The target is the Halobacterial output domain-containing protein from Halohasta.

Target sequence: MIEDLSPTPADSTGTQTHSFTPSADQSIDVSIIRAVASVSGVDPLSLEPRLYDVVDPDALKRLLNSASSEMRITFLFGVYEVSVTGDGHIFVRDDTTAVQ

Starting binder sequence: SPIEMLKRFFEKNGVEIRELVMAIELDGFVLAKIDGRLYLYDKNGNVIIAPLKNGKKEILEYLKKKSPSFYKVAKIFLIDFVEWYERR

Co-folded model of the target and the binder:
Amino acid sequence: MIEDLSPTPADSTGTQTHSFTPSADQSIDVSIIRAVASVSGVDPLSLEPRLYDVVDPDALKRLLNSASSEMRITFLFGVYEVSVTGDGHIFVRDDTTAVQ
Amino acid sequence: SPIEMLKRFFEKNGVEIRELVMAIELDGFVLAKIDGRLYLYDKNGNVIIAPLKNGKKEILEYLKKKSPSFYKVAKIFLIDFVEWYERR
Repeated sequence: MIEDLSPTPADSTGTQTHSFTPSADQSIDVSIIRAVASVSGVDPLSLEPRLYDVVDPDALKRLLNSASSEMRITFLFGVYEVSVTGDGHIFVRDDTTAVQ
Repeated sequence: SPIEMLKRFFEKNGVEIRELVMAIELDGFVLAKIDGRLYLYDKNGNVIIAPLKNGKKEILEYLKKKSPSFYKVAKIFLIDFVEWYERR
């Protein structure tokens, strides 16, 4: 990450999508945990739910290794919508409809 | 987003989404597991397969013909991830 991305009120519901570039030094599951923790403002070790209760990290890695950079995987992680592209970019969006 | 497209489909059929497990987009298709069921739809939100039983086989047969690259991904998702999720 070159710079921390702060939420901005740029979309129709006040929700923001935060993007994170791939890191050669981290596995994708660690990158997802750190991305969501960054958006939520909590310590990655305190993050709930646990990522491993939501996705199988081994299956996730195999999915990402099997396809082109154009593939996108989307799942819910707590209140967040998390997307991961085939090239390892991560997008985190707060999926609360009650928040302006 | 895959969630938003499926919300429209479910609202049209009088059903509310309670749980998205995972959605995978590739080659103009989306494969998703939502509320314990599997759905295959296109990038415009048209549902192609909404199976009641044996949805894995129907989806794989369709993708084998329509998108061999997605077929490879779908096998990993349906056989590895979905089975893990159901046993967790």

All structures and outcomes here are computed predictions rather than measurements.

Predicted binding verdict, I24T with Y85K in the binder: greatly worsened. In the starting design, our reference, strand residue I24 rests against the target's L63, M71 and I73. Threonine trades these contacts for a hydrogen bond to the backbone of target R72, while K85 swaps a light touch on target V54 for one to the D53 backbone. The new bonds probably cannot repay the lost hydrophobic burial, though either mutation could be responsible.

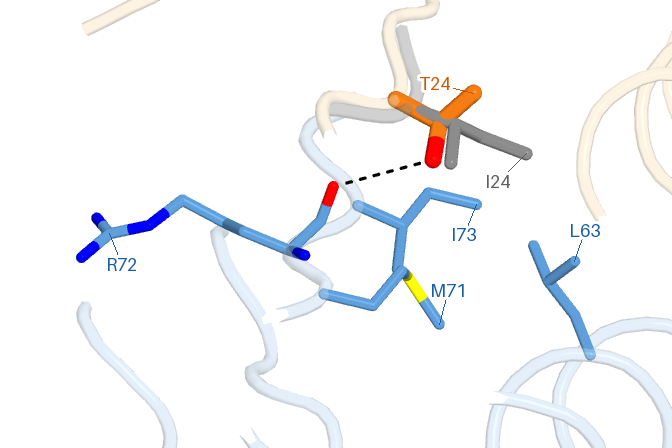
I24T beside target L63, M71, R72 and I73, with the old side chain gray, the new one orange and target residues blue. Only one of the repeated predictions is pictured each time, with dashes for its possible hydrogen bonds; some don't hold up in repeat predictions, and the text doesn't count them.

Note: L20V with M22L is expected to weaken the complex. The shorter valine only grazes target L76, which L20 lies against. On the binder's strand, M22 reaches target V55, I73 and F75, whereas leucine keeps only F75. Both mutations reduce nonpolar contact, so either may contribute.

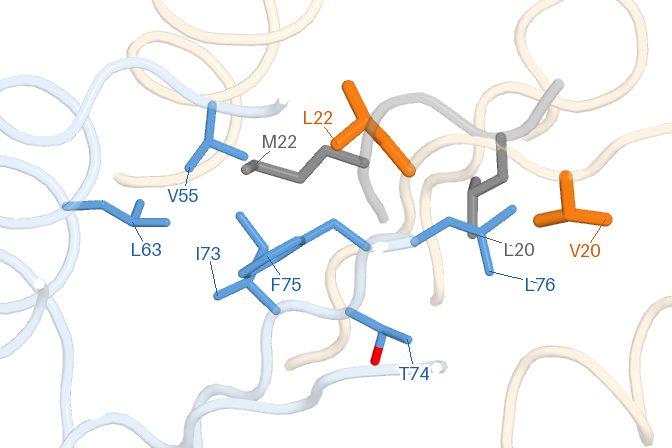
M22L and L20V near target V55, I73, F75 and L76.

It seems from the prediction that F81R, placed in the reference, is unfavorable to binding. F81, on the binder's third helix, covers target V55, D56 and A59. Arginine merely brushes target R62, and the salt bridge from binder D80 to R62 disappears. A positive charge likely suits this largely nonpolar site poorly.

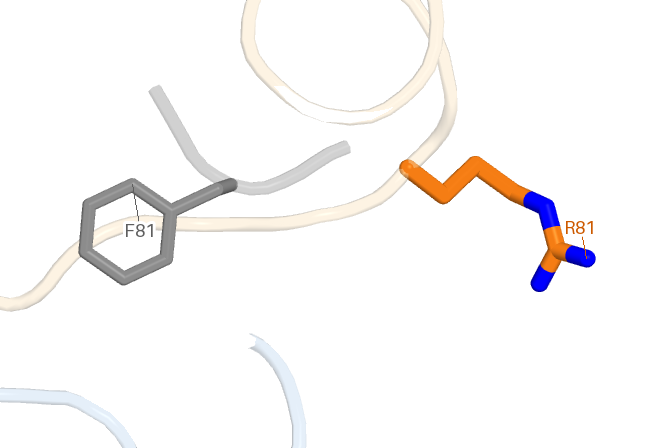
F81R, with the old binder laid onto the new pose and no target residue close enough to draw.

According to the prediction, the F77N variant binds far worse than the reference. F77, on the same helix, only skims target L63. Asparagine contacts L63 and hydrogen-bonds to its backbone, but binder I76 loses target R62 and L63, and binder L20 loses L76. The ring may matter more for supporting its surroundings than for touching the target.

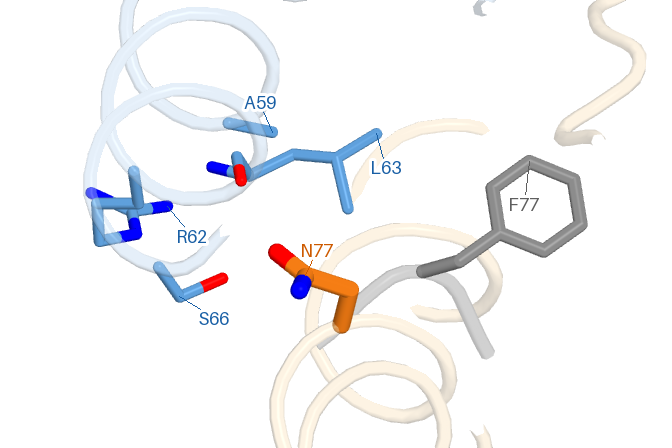
F77N among target A59, R62, L63 and S66.

Predicted binding verdict, M22I with F81I in the binder: steady, so the reference stays. I22 retains target I73 and F75 but gives up V55, while I81 shifts from target V55, D56 and A59 to A59 and L63. In this pairing, at least, nonpolar replacements are tolerated, suggesting that position 81 need not be aromatic.

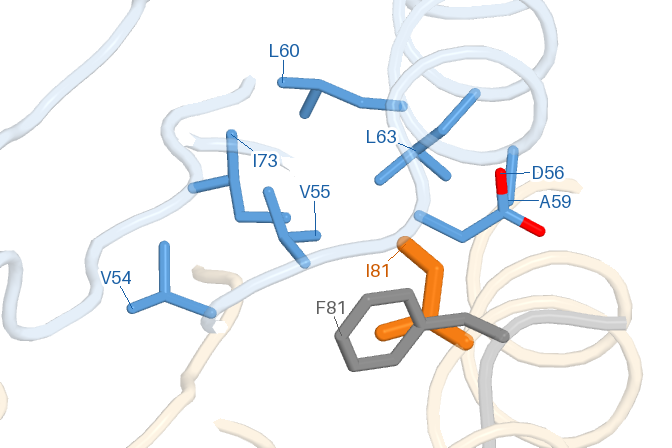
F81I near target V55, D56, A59 and L63.

Note: M22F with E25K is expected to weaken the complex substantially. F22 keeps target V55 and F75 but loses I73, which binder F77 and F81 now reach. K25 preserves the backbone hydrogen bond to target R72, yet puts a positive charge where a negative one neighbored that arginine. Ring bulk, charge reversal or both could explain the drop.

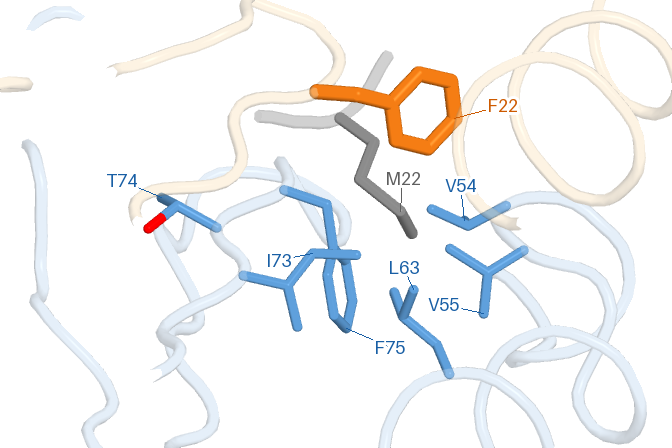
M22F near target V55, I73 and F75.

It seems that F77S with D80E is strongly unfavorable to predicted binding. Serine contacts target L63 but removes the ring at 77. E80 keeps the salt bridge to target R62 and meets A59, while approaching the like charge of D56. Binder F81 also loses target V55 and D56. The result resembles F77N, which casts suspicion on the serine without isolating it.

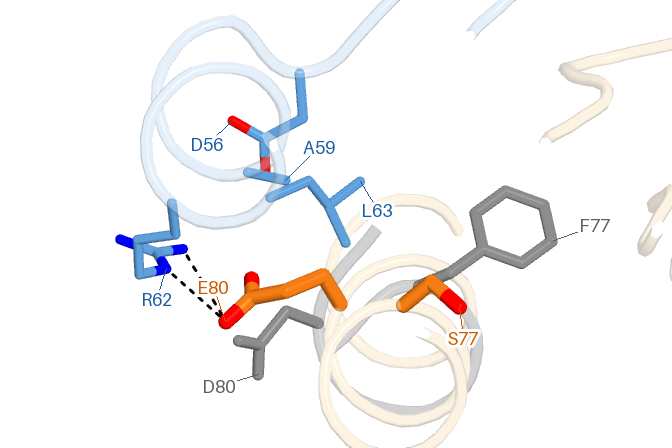
D80E and F77S near target D56, A59, R62 and L63.

According to the prediction, the I3M and V73L variant binds better than the reference, so both mutations are carried forward. In the first helix, M3 gives up the contact I3 makes with target E81 and finds no stable partner. In the third, L73 meets target M71 as valine does. Binder V21 gains a backbone hydrogen bond with target L76, and binder F77 and F81 reach target I73 and L60, although some other contacts fade. The larger leucine may help seat the helix, but the credit belongs to the pair.

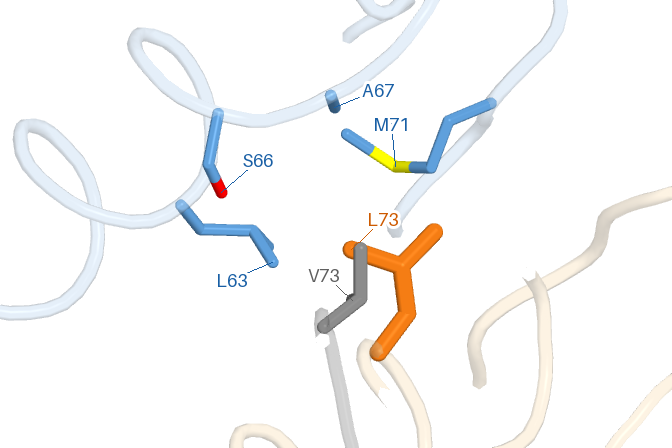
V73L beside target L63, S66, A67 and M71.

Predicted binding verdict, L20V in the binder: worsened. In the new reference, this loop leucine lightly touches target T74, L76 and E81, while valine grazes only L76. Leucine's reach appears useful even where contact is loose, and this mutation may account for some of the earlier loss alongside M22L.

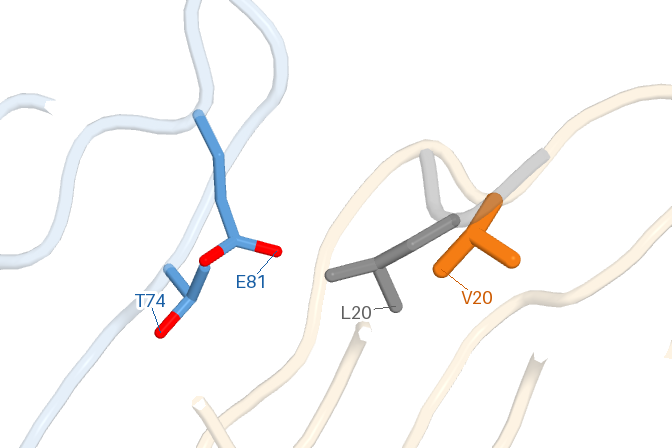
L20V near target T74 and E81.

Note: A23F with P51T is expected to weaken the complex. F23 retains alanine's backbone hydrogen bond to target T74 and adds side-chain contact with it. Binder loop position 51 has no persistent target contact as either proline or threonine. No lost contact accounts for the decline.

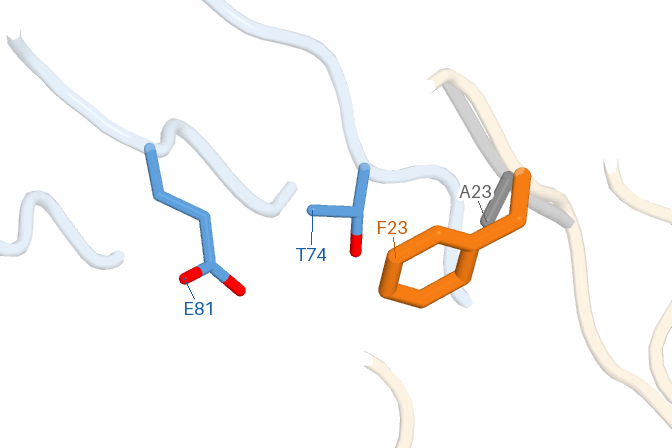
A23F near target T74 and E81.

It seems that D80E, placed alone in the reference, is inconsequential for predicted binding, and it is not kept. The longer side chain meets target A59 and nears the negative D56, and this time the salt bridge to R62 is lost. That bridge therefore looks dispensable here, and F77S becomes the likelier cause of the earlier paired loss, although the reference has since changed.

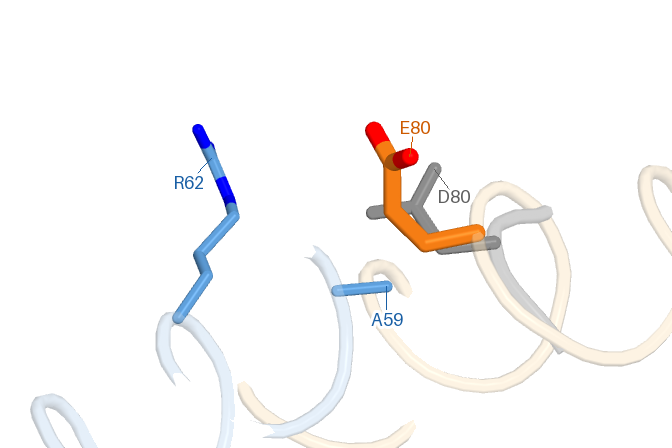
D80E beside target A59 and R62.

According to the prediction, the A23F variant binds worse than the reference. The backbone bond to target T74 again survives, and the ring again leans on that threonine. With P51 untouched, phenylalanine alone is enough to cause a loss. Its bulk may fit awkwardly where the binder and target strands pair.

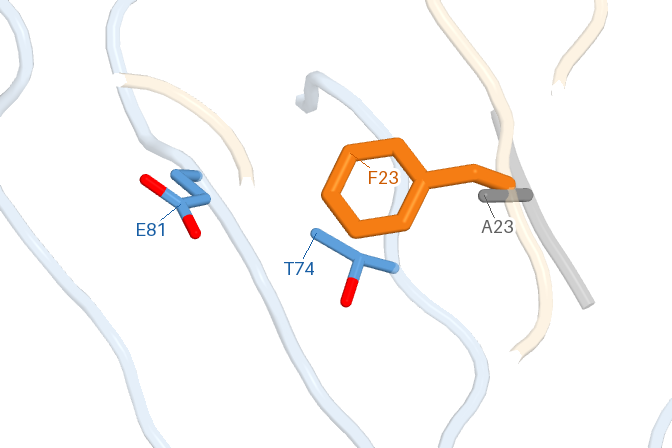
A23F on its own, near target T74 and E81.

Predicted binding verdict, D80I in the binder: greatly worsened. Isoleucine replaces the salt bridge to target R62 with nonpolar contacts to A59 and L63. Meanwhile, binder I24 loses target L63, F77 loses I73 and F81 loses A59. Since D80E gives up the bridge without penalty, the trouble more likely comes from removing the acidic group altogether or from displacing neighboring side chains.

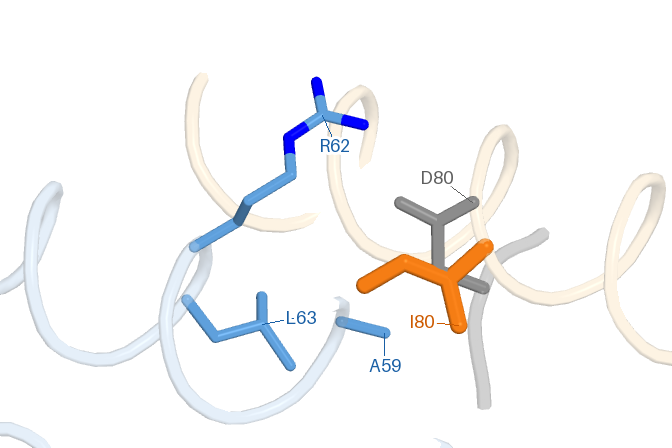
D80I beside target A59, R62 and L63.

Note: L26Y with W84E is expected to weaken the complex substantially. On the strand, tyrosine keeps leucine's contacts with target E70 and M71. On the helix, W84 lies across target V55 and D56, whereas glutamate only grazes D56. Replacing a broad ring with an acid near another acid is the more plausible cause, but the mutations are not tested separately.

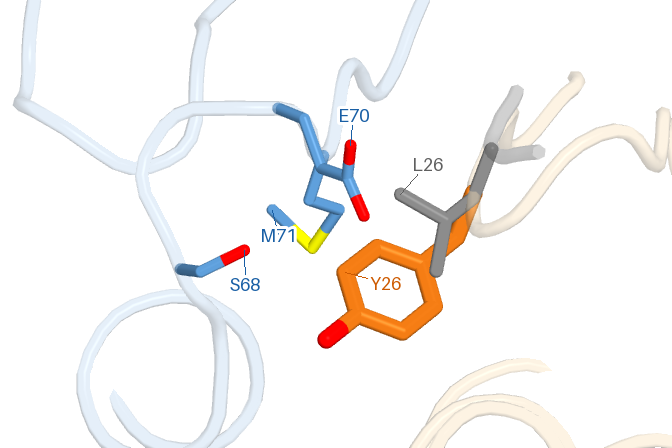
L26Y beside target S68, E70 and M71.

It seems that A23V is strongly unfavorable to predicted binding. The backbone bond to target T74 holds, but the nearby one between binder V21 and target L76 is lost, as is the contact of binder F77 with target I73. Binder M3 now meets target T74, F75 and L76, suggesting a shifted fit. Together with A23F, this points to a need for a small residue at 23.

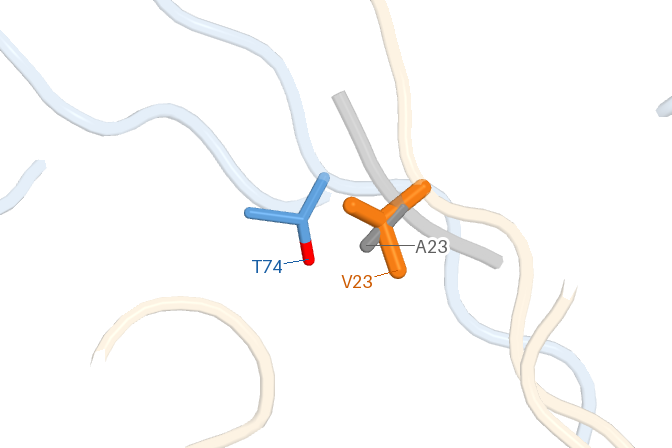
A23V beside target T74.

According to the prediction, the I76S and F77V variant binds far worse than the reference. I76 brushes target L63 and S66, while serine has no lasting contact. Valine at 77 meets target L63 instead of I73, and binder V21 loses its backbone bond to target L76. Every variant replacing F77 fares badly, consistent with a supporting role for the ring, though I76S may contribute here.

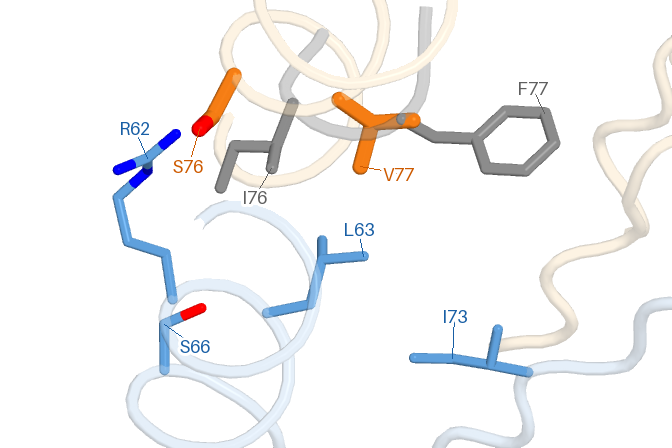
F77V and I76S near target R62, L63, S66 and I73.

Predicted binding verdict, V21K in the binder: improved, so the mutation is kept. This strand position holds its backbone hydrogen bond with target L76, and binder F77 loses contact with target I73. The contacts do not explain the gain. Lysine might complement the target's overall negative charge, but no new salt bridge appears.

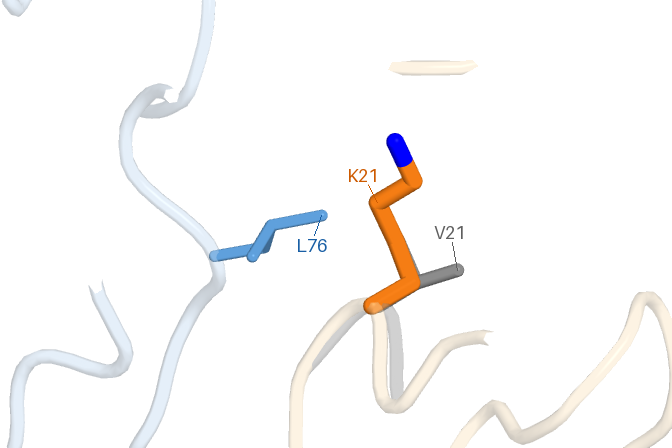
V21K beside target L76.

The best design carries I3M, V21K and V73L. It is predicted to bind far better than the starting design, and its modelled interface is confident.

Final binder sequence: SPMEMLKRFFEKNGVEIRELKMAIELDGFVLAKIDGRLYLYDKNGNVIIAPLKNGKKEILEYLKKKSPSFYKLAKIFLIDFVEWYERR

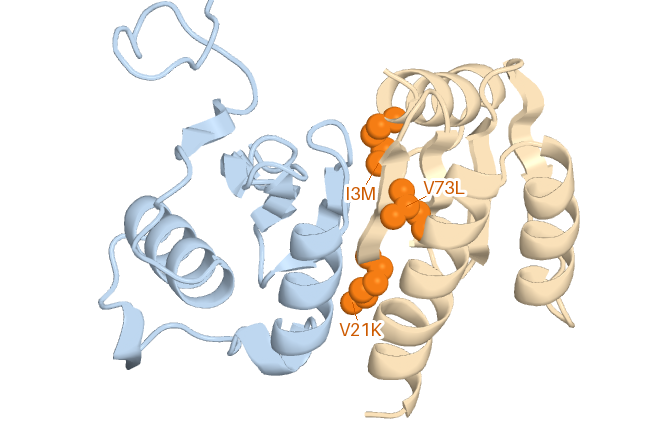
The whole final complex, with the target pale blue, the binder pale orange and side chains differing from the start as orange spheres.

For this target, the predictions favor a paired strand backed by a hydrophobic helix. Binder K21, A23 and E25 make backbone hydrogen bonds with target L76, T74 and R72. Lysine is preferred to valine at 21, alanine to larger residues at 23, and leucine to valine at nearby 20. Between and beside these bonds, nonpolar M22, I24 and L26 cover target F75, L63 and M71.

On the binder's helix, the predictions favor L73 against target M71, a gain seen together with M3, and retaining phenylalanine at 77. Position 81 suits a hydrophobic residue facing target A59, L60, L63 and I73, and position 80 an acid near target R62. W84 over target V55 and D56, and Y85 against V54, are also worth retaining, though both are changed only in pairs. The changes to avoid are enlarging 23, shrinking 77, putting isoleucine at 80, and trading the nonpolar side chains at 24, 81 or 84 for polar or charged ones.